The target is a four helix bundle protein from Cyclobacteriaceae.

Target sequence: MEKHDSFEDLVCWQKAYELKTDIKRIVLDKLPKPERFELYSQIQSASRSATANIAEGWGRFHYLDSRKFYYNSRGSLAEIIDHLIEARDCGYISLEEFDCLKSQTLSAIRVLNGYIKYVKKKADSGEKGY

Starting binder sequence: SYDYSPFFHDPDVRALYRAARAGDREAFRILRRIARKADRGGKPLERILFDALAVVQVLLAESDDDDDELLFELIDQLRRAIAAHKRRHR

Predicted starting complex, target first:
């Protein structure tokens, strides 16, 4: 493996990471105290799981082993949208903030879907990972 | 028909995404040229390479099978170009 190769070079990871950072700033930092162990914890966990699963999939040497982690990351991104709906419905974020974050999350899902399709092609061709 | 163009940072890459989605095959040639210049030691900004990779991955996610071979090749080229770029700029 090249010295500076990392999951950080995966654009799907970068987009999930940017989303996690934006969610902390726009949503988590604004949640009221009673949500600390409820909605706050749920969104934080889903955000962290989205990036961690991509990193773990990358860490699996074989493309065949990595796909389940990328699917898990996609599941976590979908959970974020559900939690953002709750944050909007409770009035914790504006409709504009919700629309922006939902759009960003869907975009992250699309980038990840493209990578999943690419990984499947590599696995089917018998190529090994990095 | 979701428009992902605001998702991409570089305005020229946004234009390429929109053109490619509209069926403009020249957009695919331009994406390949970006990858080739970076692969041969050209100096596109790192942001442009990652934005281009994101575009091709979204296009692959939206693709019917007709374009898949081209899009797989573009991803391969862009990933190689990014790796080469990072070796040169350590």
């Amino acid at each position: 493996m090249e010295k500076h190769d990392s999951f950080e070079d995966l654009v799907c990871w970068q987009k999930a990471y940017e989303l996690k950072t934006d969610i902390k700033r726009i949503v988590l930092d604004k949640l009221p105290k009673p949500e600390r162990f409820e909605l706050y914890s749920q969104i934080q966990s889903a955000s962290r799981s989205a990036t961690a699963n991509i990193a773990e999939g990358w860490g699996r040497f074989h493309y065949l082993d990595s796909r389940k982690f990328y699917y898990n990351s996609r599941g976590s991104l979908a959970e974020i949208i559900d939690h953002l709906i709750e944050a909007r419905d409770c009035g914790y974020i504006s409709l504009e903030e919700f629309d922006c974050l939902k759009s960003q999350t869907l975009s992250a899902i699309r980038v990840l879907n493209g990578y999943i399709k690419y990984v499947k092609k590599k696995a089917d061709s018998g190529e090994k990972g990095y | 028909s979701y428009d992902y163009s605001p998702f991409f940072h570089d305005p020229d890459v946004r234009a390429l995404y929109r053109a490619a989605r509209a069926g403009d095959r020249e957009a695919f040639r331009i994406l390949r040229r970006i990858a080739r210049k970076a692969d041969r030691g050209g100096k596109p900004l790192e942001r442009i390479l990652f934005d281009a990779l994101a575009v091709v991955q979204v296009l692959l996610a939206e693709s019917d099978d007709d374009d898949d071979e081209l899009l797989f090749e573009l991803i391969d080229q862009l990933r190689r170009a990014i790796a080469a770029h990072k070796r040169r700029h350590r």

All structures and binding effects described here are computational predictions, and none comes from experimental measurement.

## Candidate 1: Arg80Glu

Arg80Glu reverses the charge of a residue in binder helix 4 that has no lasting contact with the target. The predicted consequence for complex formation is a large gain, and the candidate becomes the reference, the design on which subsequent mutations are made and judged.

Glu80 also stays clear of the target. Elsewhere, binder Tyr2 meets target Arg110, binder Arg47 pairs with target Glu18, and binder Asp68 loses its salt bridge to target Lys117. These changes do not readily explain so large an effect.

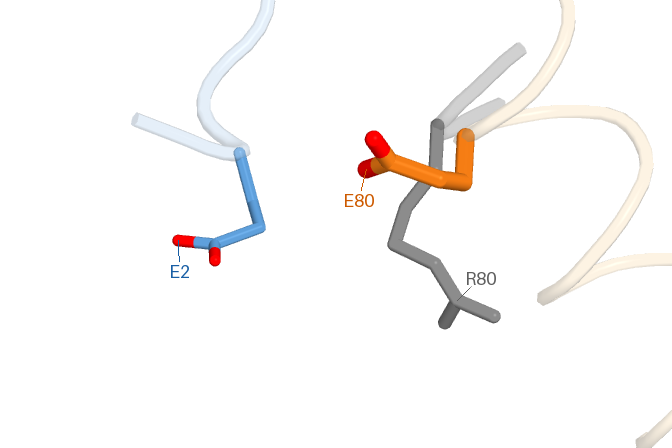
Arg80Glu with target Glu2, showing the old side chain in gray, the new one in orange and the target in blue. These views use one predicted model apiece and draw its polar contacts as dashes; the discussion ignores those that don't recur across predictions.

## Candidate 2: Tyr4Leu

Tyr4Leu alters a loop residue near the binder's N-terminus that rests against target Arg110. The computed binding outlook is neutral, and the reference stands. Leu4 makes no persistent target contact, which suggests that the tyrosine's contribution is dispensable.

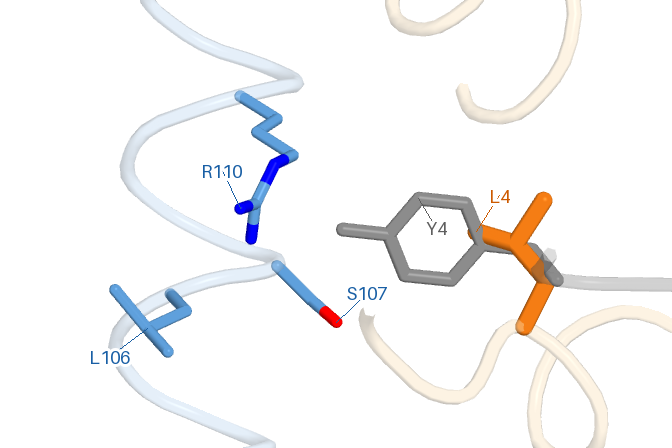
Tyr4Leu with target Leu106, Ser107 and Arg110.

## Candidate 3: Phe50Tyr

Phe50Tyr adds a hydroxyl to a ring in binder helix 3 that lies against target Asp9, Val11 and Gln14. This binder is predicted to underperform the reference and is set aside.

Tyr50 keeps those neighbours and hydrogen bonds to Asp9. The bond may not repay the cost of removing water from the polar groups, although contacts also rearrange elsewhere.

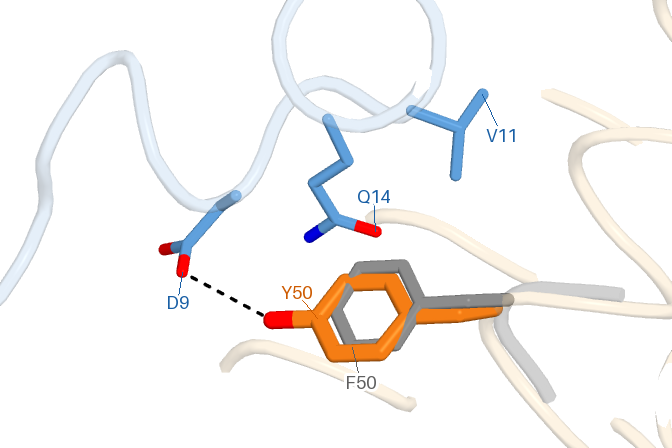
Phe50Tyr with target Asp9, Val11 and Gln14.

## Candidate 4: Leu60Asn

Leu60Asn affects a residue in binder helix 3 that touches target Gly114, Lys117 and Tyr118 and hydrogen bonds to Lys117 through its backbone. Modelled binding goes down, so Leu60 stays.

Asn60 retains its Lys117 contacts and hydrogen bonds to the Gly114 backbone, but no longer reaches Tyr118. A polar amide is probably a poor substitute for hydrocarbon against that aromatic ring.

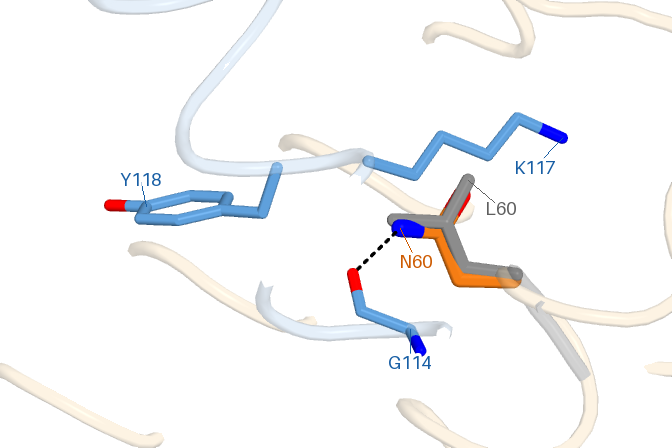
Leu60Asn with target Gly114, Lys117 and Tyr118.

## Candidate 5: Arg79Met

Arg79Met replaces an arginine in binder helix 4 that both leans on target Tyr118 and hydrogen bonds to it. The expected effect on complex formation is a loss, and the mutation is dropped. Met79 still touches the tyrosine but forms no hydrogen bond, suggesting that the arginine's polar end matters as well as its length.

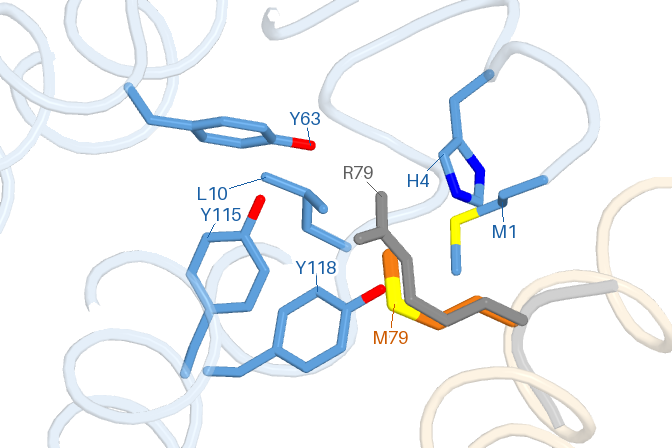
Arg79Met with target residues including Tyr63, Tyr115 and Tyr118.

## Candidate 6: Asp76Gln

Asp76Gln removes a charge from binder helix 4, where the aspartate touches and hydrogen bonds to target Tyr118 and forms a salt bridge with target Lys122. The predicted binding outlook is negative, and Asp76 is retained.

Gln76 remains against Tyr118 but makes neither polar interaction. The site appears to suit a carboxylate, which can serve both partners at once.

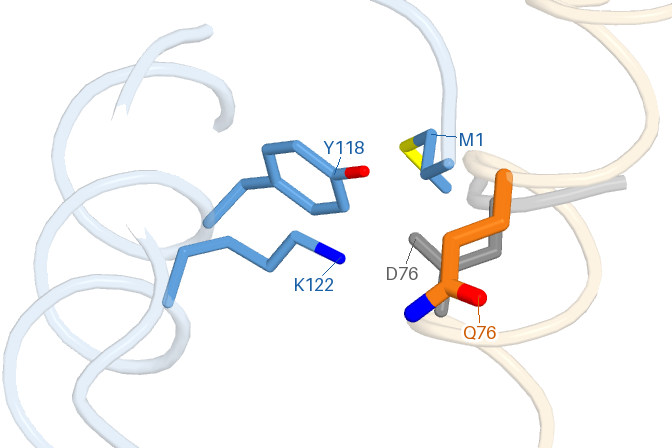
Asp76Gln with target Met1, Tyr118 and Lys122.

## Candidate 7: Asp68Tyr

Asp68Tyr places an aromatic ring in the binder loop between helices 3 and 4, where the aspartate has no stable target contact in the reference. The candidate is predicted to bind far less well than the reference and is discarded.

The binder shifts on the target, with Tyr68 lying against target Arg110, Val111 and Gly114. Binder helix 3 covers this surface in the reference, so the new contacts probably come at the expense of a better arrangement.

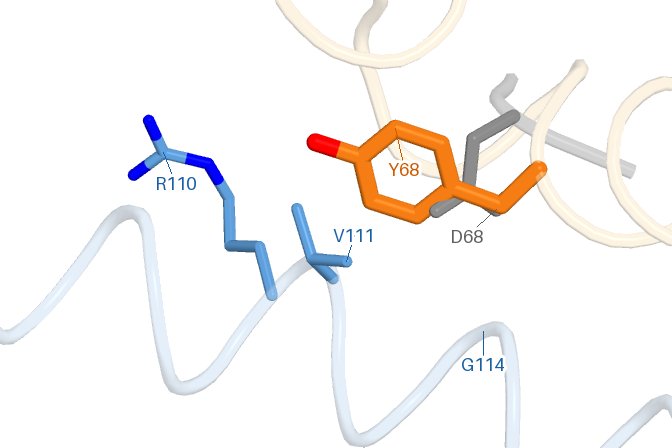
Asp68Tyr with target Arg110, Val111 and Gly114, the old binder superimposed on the new pose.

## Candidate 8: Ala61Trp

Ala61Trp enlarges a residue late in binder helix 3 that touches target Asn113 and makes a backbone hydrogen bond to target Lys117. Computed binding falls, and the reference is unchanged.

Trp61 keeps the Asn113 contact, gains no other and loses the backbone bond. Its bulk may prevent the end of the helix from sitting close to the target.

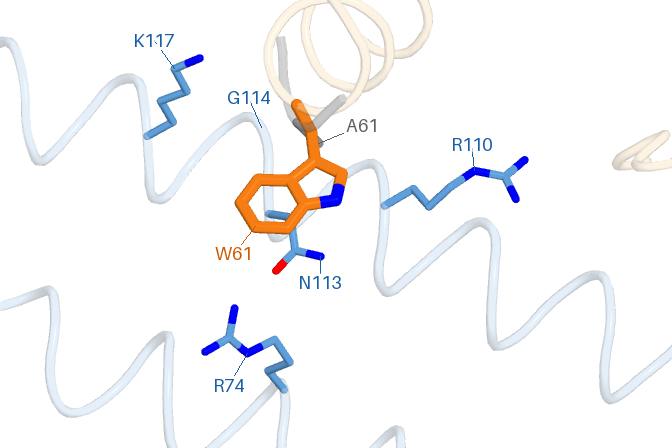
Ala61Trp with target Arg110, Asn113, Gly114 and Lys117.

## Candidate 9: Leu60Ile

Leu60Ile changes only the branching of the binder side chain that meets target Gly114, Lys117 and Tyr118. The prediction for complex formation is a loss, so leucine is kept.

Ile60 holds Gly114 and Lys117 but, like Asn60, misses Tyr118, and binder Arg79 loses its hydrogen bond to that tyrosine. Hydrophobicity alone seems insufficient here, since reaching the ring apparently depends on leucine's shape.

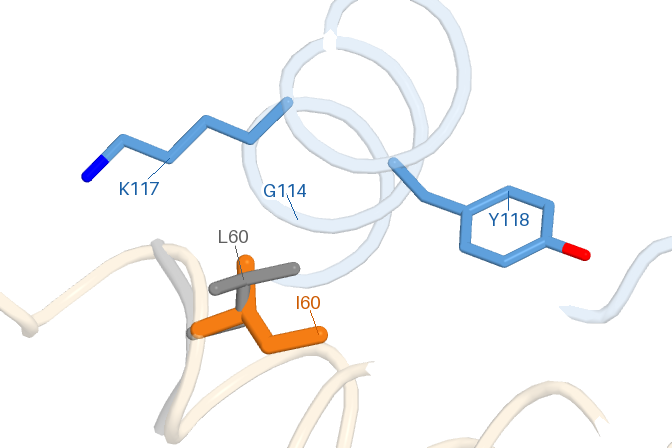
Leu60Ile with target Gly114, Lys117 and Tyr118.

## Candidate 10: Asp68Glu

Asp68Glu lengthens the binder's loop aspartate, which lacks a regular target partner, while preserving its charge. The modelled binding outlook is unfavorable, and the mutation is not adopted.

Glu68 forms a salt bridge with target Lys117, while the binder's Tyr2 and Arg47 lose their contacts with the target's Arg110 and Glu18, respectively. The contacts give no clear explanation, but both replacements at position 68 add target contact without improving the design.

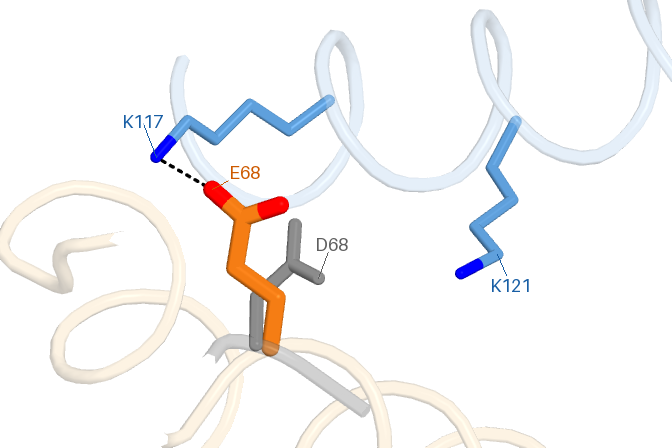
Asp68Glu with target Lys117 and Lys121.

## Candidate 11: Ala61Ile

Ala61Ile puts a branched side chain in place of the binder alanine that touches target Asn113 and bonds through its backbone to target Lys117. This variant is expected to fall short of the reference, and Ala61 remains.

Ile61 touches target Arg110, Asn113, Gly114 and Lys117, yet loses the backbone bond, as Trp61 does. Together the two variants suggest that a close fit here requires a small side chain.

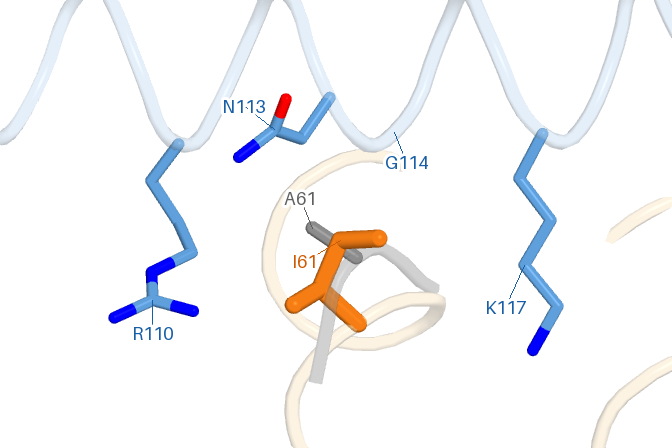
Ala61Ile with target Arg110, Asn113, Gly114 and Lys117.

## Candidate 12: Gln57Leu

Gln57Leu replaces a glutamine in binder helix 3 that lies against target Val111, Gly114 and Tyr115 and hydrogen bonds to the Val111 backbone. Predicted binding goes up, and the candidate becomes the reference.

Leu57 gives up the hydrogen bond but keeps the same neighbours. This patch is largely nonpolar, so covering it with hydrocarbon is probably more favorable than burying an amide.

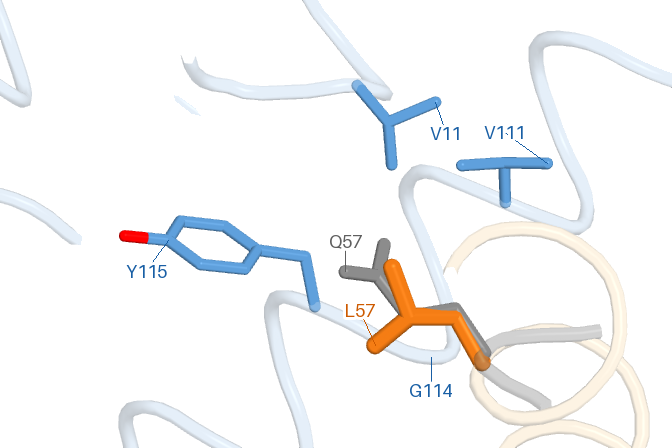
Gln57Leu with target Val11, Val111, Gly114 and Tyr115.

## Candidate 13: Leu53Phe

Leu53Phe introduces a ring one turn earlier in binder helix 3, where the leucine contacts target Val11. The computed consequence for complex formation is a gain, and the mutation joins Glu80 and Leu57 in a new reference.

Phe53 spans target Leu10 as well as Val11. Nearby, binder Ile82 now meets target Asp9, although binder Phe7 leaves target Lys15. Broader hydrophobic coverage is the likely source of the benefit.

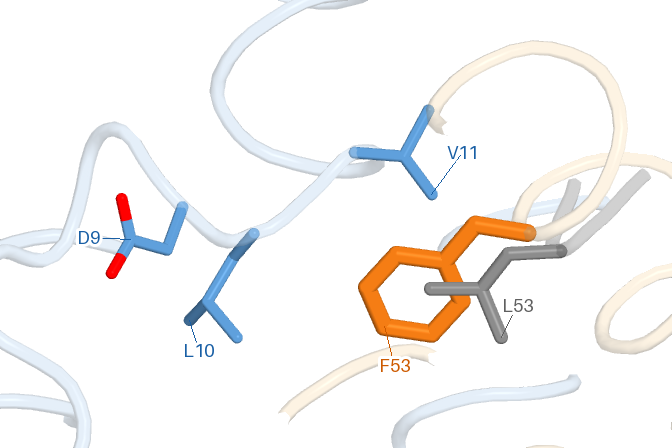
Leu53Phe with target Asp9, Leu10 and Val11.

## Candidate 14: Leu57Gln

Leu57Gln returns glutamine to the binder position facing target Val111, Gly114 and Tyr115, now with Phe53 present. The predicted binding outlook is strongly negative, so Leu57 stays.

Gln57 keeps these neighbours and hydrogen bonds to the Tyr115 backbone, but binder Ala54 loses target Val11 and binder Ala61 loses its bond to target Lys117. Leucine is thus favored with either residue at position 53, supporting the inference that this patch prefers a nonpolar partner.

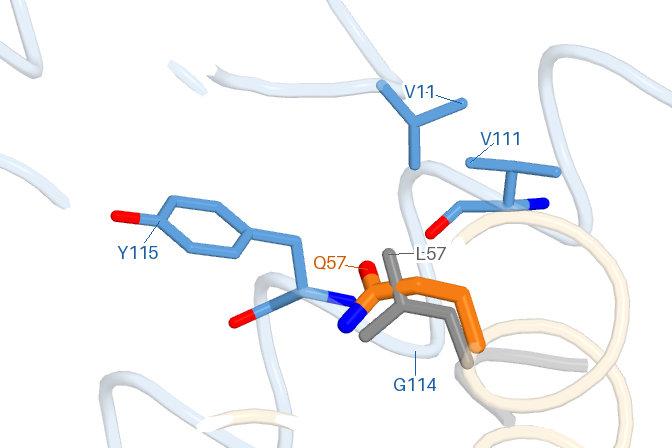
Leu57Gln with target Val11, Val111, Gly114 and Tyr115.

## Candidate 15: Phe72Val

Phe72Val shrinks a residue in binder helix 4 that rests on target Tyr118 and Lys121. The candidate roughly matches the reference in predicted binding and does not replace it.

Val72 reaches both residues, so an aromatic ring seems unnecessary. Binder Asp68 takes over the Lys121 salt bridge from binder Glu69, and Ala61 loses its backbone bond, suggesting that this bond alone is not decisive.

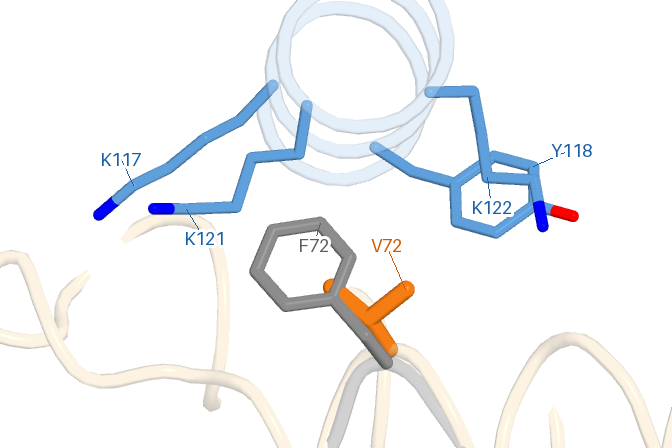
Phe72Val with target Lys117, Tyr118, Lys121 and Lys122.

## Candidate 16: Glu69Arg

Glu69Arg reverses the charge of a residue in binder helix 4 that forms a salt bridge with target Lys121. Modelled binding stays about the same, and the reference is kept. Arg69 has no lasting target contact, implying that the original pairing, perhaps weakened by exposure to water, contributes little.

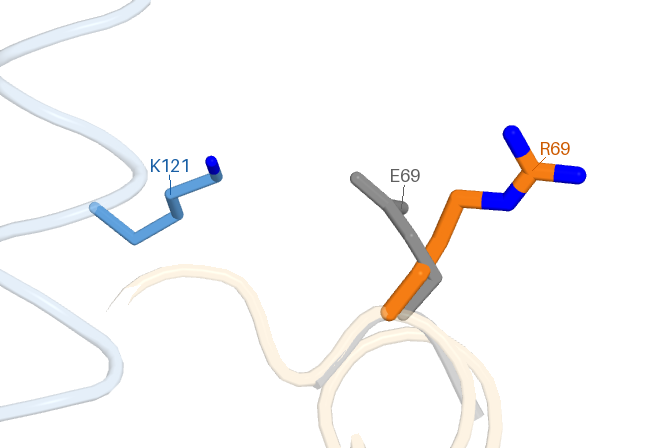
Glu69Arg with target Lys121.

## The final design and the target's preferences

The best design carries Leu53Phe, Gln57Leu and Arg80Glu. It is predicted to bind far better than the starting binder, and its interface is modelled with confidence.

Final sequence: SYDYSPFFHDPDVRALYRAARAGDREAFRILRRIARKADRGGKPLERILFDAFAVVLVLLAESDDDDDELLFELIDQLREAIAAHKRRHR

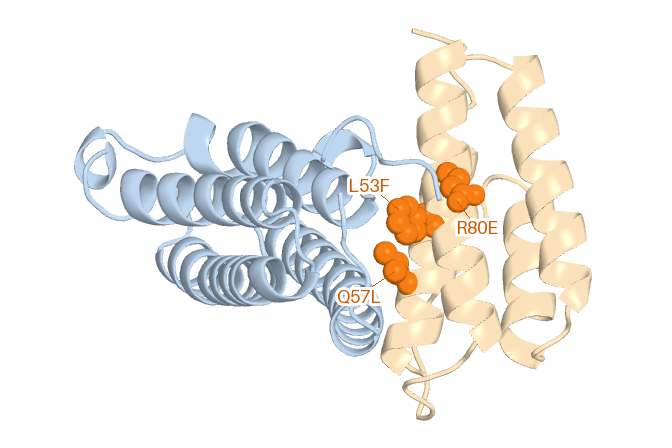
The whole final complex, with the target in pale blue, the binder in pale orange and the side chains that differ from the start as orange spheres.

The predictions favor a nonpolar face on binder helix 3, with Phe50 and Phe53 around target Val11, Leu57 over target Val111, Gly114 and Tyr115, and a small Ala61 beside target Asn113. Target Tyr118 appears to need both shape and polar complementarity, supplied by binder Leu60 against its ring and by hydrogen bonds from binder Asp76 and Arg79, with Asp76 also pairing with target Lys122. Glutamate is strongly favored over arginine at binder position 80, for reasons the contacts leave open, while positions 4, 69 and 72 tolerate the replacements tried.

The predictions disfavor added polar groups at binder positions 50, 57 and 60, isoleucine at 60, bulk at 61, larger residues at 68, and removal of the charged groups at 76 and 79. On this target, a new hydrogen bond or salt bridge is a less dependable guide to predicted binding than a well-fitted hydrophobic contact.